How does a small helical protein grip a surface that mixes greasy side chains with polar and charged ones? It has to cover the first kind without stranding the second away from water. That is the problem at this site on bacterial ribosomal RNA small subunit methyltransferase D.

Target sequence: MRPSPGKVRETLFNWLQFETQGKTFLDLFSGSGALSFEALSRGAKQVTSVEKNTNAVHFLKQNKQLLKTDNLAIFKQDAFAFLNKKPKIPFDLILLDPPFNKNYLANALKLISKNDFIAIGGKIYIESEFEITMKFLKTHYLTKTNLSKQKKSGAVHYCLVETFI

Starting minibinder, 64 residues: DESIEELFEELRALAYRTGGNPRYRKYVYRFIGLQSALERGDDSVTREEIRRLLEEFKRAIAEE

Co-folded model of the target and the binder:
Amino acid sequence: MRPSPGKVRETLFNWLQFETQGKTFLDLFSGSGALSFEALSRGAKQVTSVEKNTNAVHFLKQNKQLLKTDNLAIFKQDAFAFLNKKPKIPFDLILLDPPFNKNYLANALKLISKNDFIAIGGKIYIESEFEITMKFLKTHYLTKTNLSKQKKSGAVHYCLVETFI
Amino acid sequence: DESIEELFEELRALAYRTGGNPRYRKYVYRFIGLQSALERGDDSVTREEIRRLLEEFKRAIAEE
């Protein structure tokens, strides 16, 4: 069972406090949208939420309707199917909070870098069950990265990764 | 004693009545945040916190 993401989410958006307004976000394993709606509340220009679960997509749509916002795009789709296509416009921030213990992070990072999903100078947020190291990033992300922020809360490791190309 | 579910239904009804009005958007985001935390099993979300949001939301509408 994953610990409460409330403090993790607060820490993430403190890390991004000057980098959320006006930026585009991709939330690849959005669930019911905790990170997506937080980004919107803090001034994100656009959030794209990817989620394959029907009930989670229903919650995303209901809450989008309550807000009457055009700034959330919801894709009911498998995250890897989404990543196997090149985006029309790359994202400033990519949020990676996949299910733990499925080994999804390595493939997601490879596809993000291979298919140019991140804008120049963009950042990737990762939640994981293990510590993300520069060795892990160098192995699975095809271009240069820097691990700029990192914390652990209970069993949850979370970090912010800077990209350059 | 009103239940968490009853409090959420009142909050949802207020959110629908405000129709996306930017003046009340922060209350709708707080409601969404509490709903999401409960769905993940976050036991720090209490009936008192939800009731406080409901009271704040109602007060904001009444000041209009």

Nothing here is measured in a laboratory: the structures are computed, and each outcome reflects how a prediction rates the interface.

At the start, the binder's first helix rests A15 and Y16 on target L66. Its second helix runs across the site, with V28, Y29, F31 and I32 covering a patch formed by target F37, L40, S41, N63, L66 and L67. Each design is made from the incumbent, the best so far, and compared with it.

## Positions 39 and 40

What happens when the binder takes E39->H and R40->D together? Predicted binding is improved. R40 lies against target P5, close to the like charge of R9, whereas D40 hydrogen-bonds to target S32. H39 also settles against S32, which E39 only grazes. Relief of charge repulsion is a plausible contributor, though the two mutations share the credit. This design becomes the incumbent.

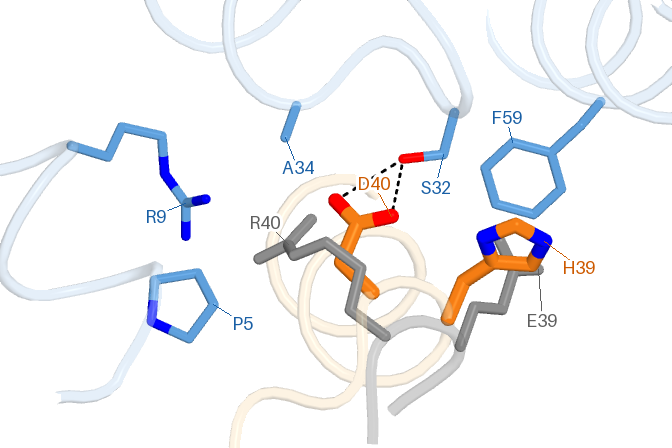
E39->H and R40->D near target P5, R9 and S32, with old side chains gray, new ones orange and target residues blue. Here and below, any dashes link polar atoms that lie close in one sampled model; a bond that most other predictions lack is treated as absent in the text.

## Position 12

Can the first helix accept R12->D? The calculation strongly disfavors it. R12 only brushes target L66, yet with aspartate there is no reliable binding arrangement. So slight a contact does not explain the loss, although aspartate's poor fit to helices may matter.

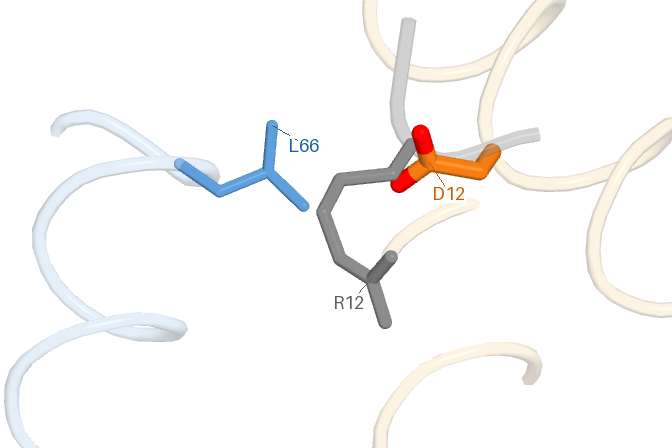
R12->D beside target L66.

## Position 42

What about D42->P, in the loop after the second helix? It is predicted to be deleterious. D42 lies against target S4 and P5, hydrogen-bonding to S4 and the backbone of G6. Proline cannot offer that polar side chain and holds no lasting contact. The binder shifts toward target S41 and T69, and its Y16, V28 and F31 leave L66.

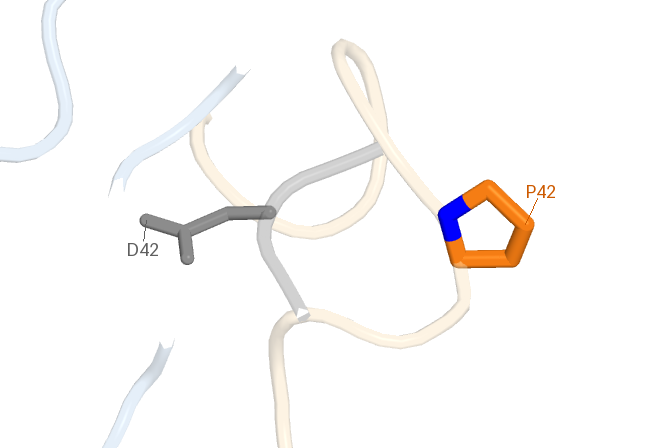
D42->P, with the old binder overlaid on the new pose.

## Position 31

Will a smaller hydrophobic residue serve, as in F31->V? Predicted binding is reduced. The phenyl ring rests on target L66, while valine seems too short to reach it. Binder I32 gains a contact with L66, but Q35 loses its hydrogen bond to target N63.

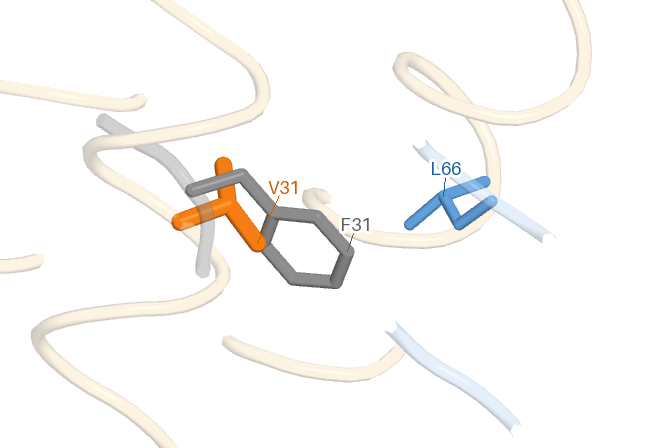
F31->V beside target L66.

## Positions 37 and 42

How do A37->M and D42->H fare? The pair is disfavored by the calculation. Methionine reaches target P5, where alanine merely skims R9. Histidine, however, gives up the aspartate's hydrogen bonds to S4 and G6 and hardly meets target R2. That exchange may be a poor one, though neither mutation is tested alone.

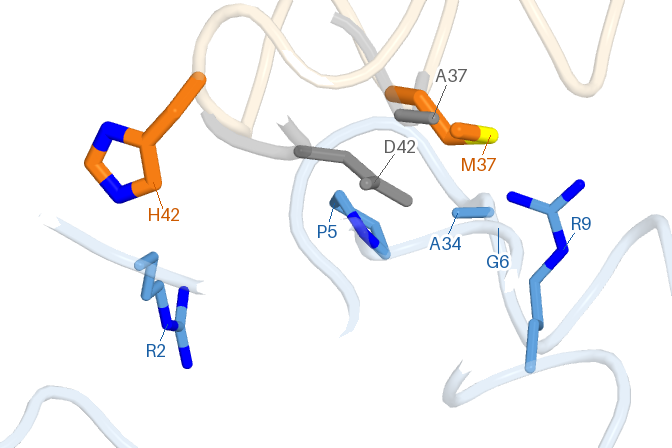
A37->M and D42->H near target R2, P5, G6 and R9, with the old binder overlaid on the new pose.

## Positions 39 and 40 again

Suppose the charges are rearranged with H39->E and D40->K? Predicted binding falls. E39 takes over hydrogen bonding to target S32, and K40 forms a salt bridge with target D97. Meanwhile binder Y16 and V28 lose hold of L66, so the new polar pairing may come at the expense of hydrophobic packing.

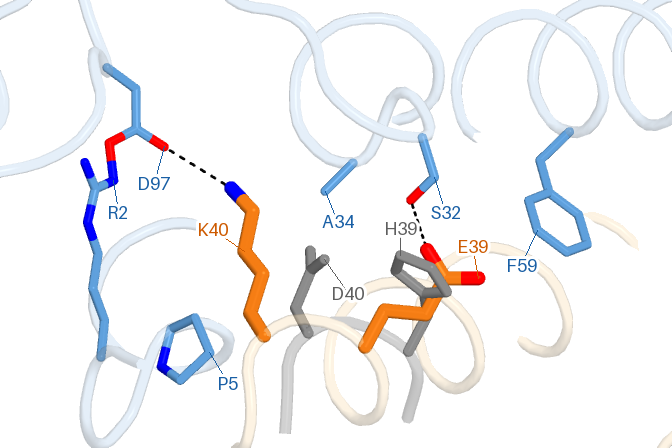
H39->E and D40->K near target S32, F59 and D97.

## Positions 35 and 43

What follows from Q35->N with D43->G? The predicted effect is severely deleterious. Asparagine, one carbon shorter than glutamine, still touches target F59 but misses the hydrogen bond to N63. Position 43 has no stable contact either way, though its neighbor D42 comes off target P5. Lost reach and a looser loop could both contribute.

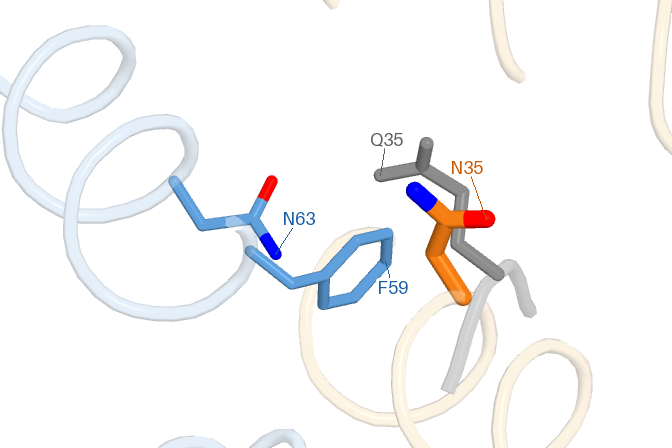
Q35->N beside target F59 and N63.

## Position 20

Is there room for G20->Y in the loop after the first helix? The calculation disfavors it. Glycine sits at the fringe of target L66, L67 and K68, and tyrosine does lie against L66. But the binder moves: V28 and F31 leave L66, and Q35 loses N63. The ring appears to displace existing packing.

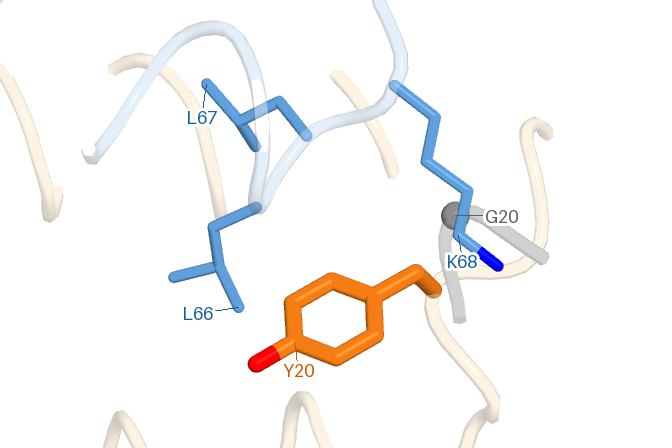
G20->Y near target L66, L67 and K68.

## Position 31 again

Does a long, flexible side chain suit, as in F31->M? This mutation is predicted to be deleterious. Methionine scarcely reaches target L66, binder V28 also loses that leucine, and the bond from Q35 to target N63 disappears. Taken with valine, this suggests that the ring's shape matters as well as its greasiness.

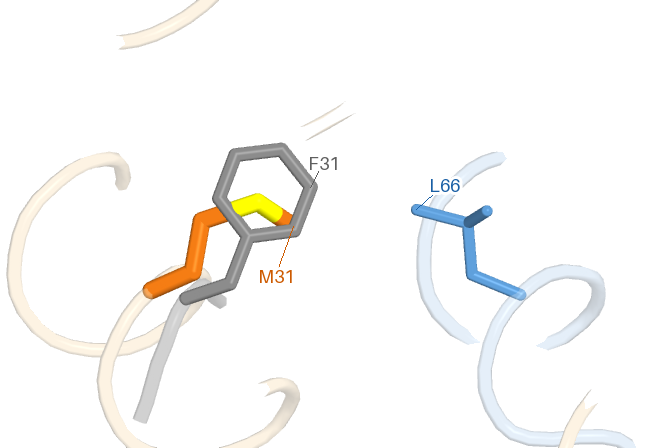
F31->M beside target L66.

## Positions 15 and 40

What do A15->E and D40->N do? Predicted binding drops sharply, and no dependable pose emerges. In the incumbent, A15 sits against target L66 and D40 bonds to target S32. A bulky carboxylate beside leucine is a likely liability, but the lost charge at position 40 cannot be excluded.

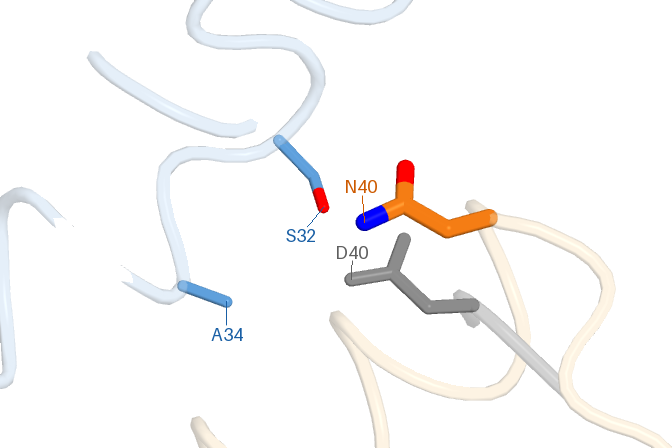
D40->N near target S32 and A34.

## Positions 39 and 42

Can the binder manage with H39->T and D42->A? The calculation heavily disfavors the pair and cannot place the binder with confidence. Threonine shortens the side chain that meets target S32, and alanine removes the carboxylate near S4 and G6. Either change could loosen this end of the interface.

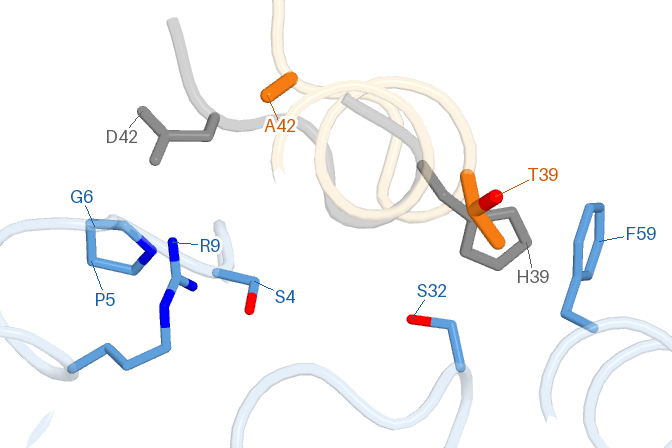
H39->T and D42->A near target S4, P5, G6 and S32.

## Position 33

What if the binder's second helix takes G33->R? The mutation is predicted to be beneficial. Glycine makes no consistent contact, whereas arginine forms a salt bridge with target E38 and lies along R9, despite their like charges. Binder S36 also gains a hydrogen bond to the backbone of target S32. The salt bridge probably helps, as may replacing glycine within a helix. This design is the new incumbent.

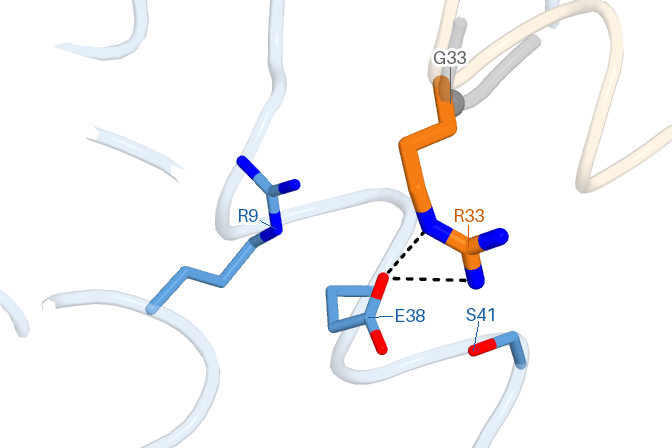
G33->R near target R9, E38 and S41.

## Positions 15 and 19

How does the binder respond to A15->E with G19->D? Predicted binding is greatly reduced, with no trustworthy pose. G19 is only marginally in touch with target K68, and A15 rests on L66. Both designs containing E15 end this way, which casts suspicion on charge beside the leucine, although each carries a second mutation.

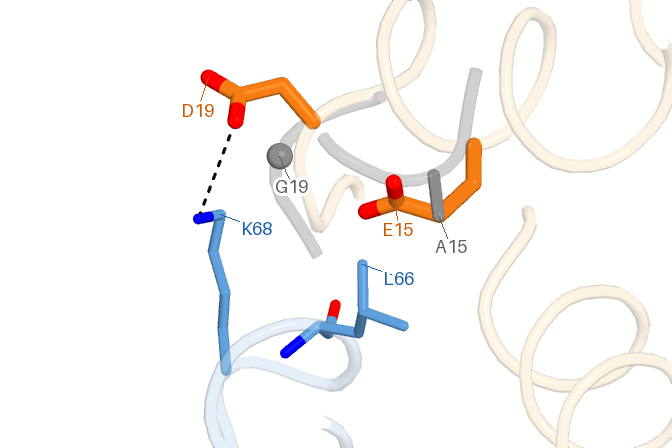
A15->E and G19->D near target L66 and K68.

## Positions 31 and 32

What comes of F31->D with I32->L? The pair is predicted to be strongly deleterious. L32 keeps the isoleucine's contacts with target F37, N63 and L67. D31 abandons L66, and binder Q35 loses N63, as with the other replacements of F31. Aspartate is therefore the likelier cause, though leucine is not tested alone.

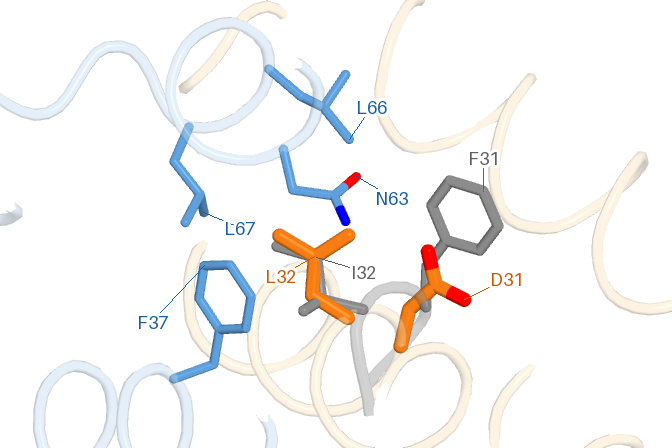
F31->D and I32->L near target F37, N63, L66 and L67.

## Position 36

Can a hydrogen bond be traded for bulk with S36->I? The calculation favors it. Serine bonds to the backbone of target S32 and touches A34. Isoleucine gives up that bond but nestles among S32, A34, F37 and F59, apparently filling a largely hydrophobic hollow. Binder R33 also parts from target R9, and Q35 from F59. This design takes over as incumbent.

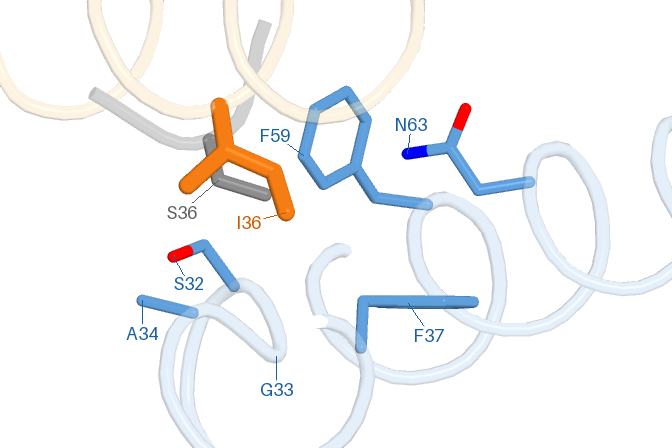
S36->I among target S32, A34, F37 and F59.

## Positions 12 and 40

And R12->K combined with D40->I? Predicted binding is much reduced. Lysine keeps the positive charge and, like arginine, only grazes target L66. Isoleucine touches target P5 but cannot hydrogen-bond to S32 as aspartate does. That lost bond is the more visible explanation, although a role for R12 remains possible.

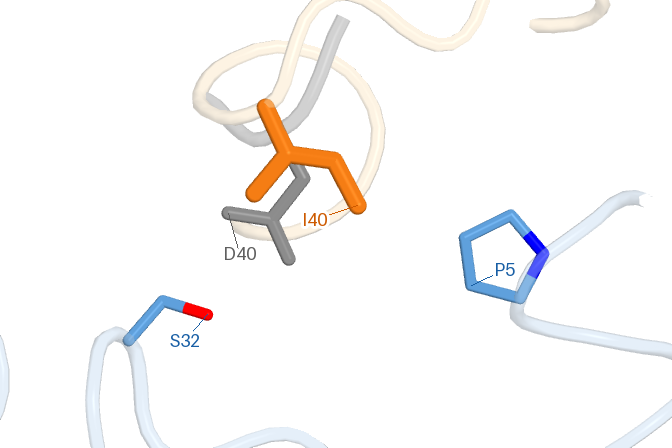
D40->I near target P5 and S32.

## What the target asks of a binder

The best design carries G33->R, S36->I, E39->H and R40->D. Its interface is modelled with confidence, and its predicted binding is greatly improved over the start.

Final sequence: DESIEELFEELRALAYRTGGNPRYRKYVYRFIRLQIALHDGDDSVTREEIRRLLEEFKRAIAEE

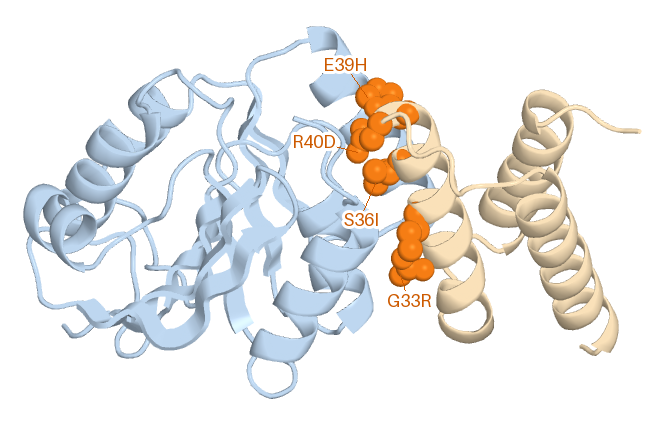
The final complex, with the target pale blue, the binder pale orange and the side chains that differ from the start as orange spheres.

The predictions favor a hydrophobic core around target L66, L67 and F37, supplied by binder A15, Y16, V28, Y29, F31 and I32. Position 31 does best with its aromatic ring, and position 36 prefers isoleucine to serine, extending the packing to target A34 and F59. Binder H39 also rests on F59 in the final model.

Around that core, they favor polar side chains matched to partners: binder R33 to target E38, Q35 to N63, and D40 to S32. Binder R12, G20 and D42 are best left alone on this evidence, even though they are not among the final model's main contacts.

The calculations argue against acidic residues at binder positions 12, 15 and 31, and perhaps a positive charge at 40, though only the acid at 12 is tested alone. They also disfavor new contacts that come with the loss of existing packing on target L66.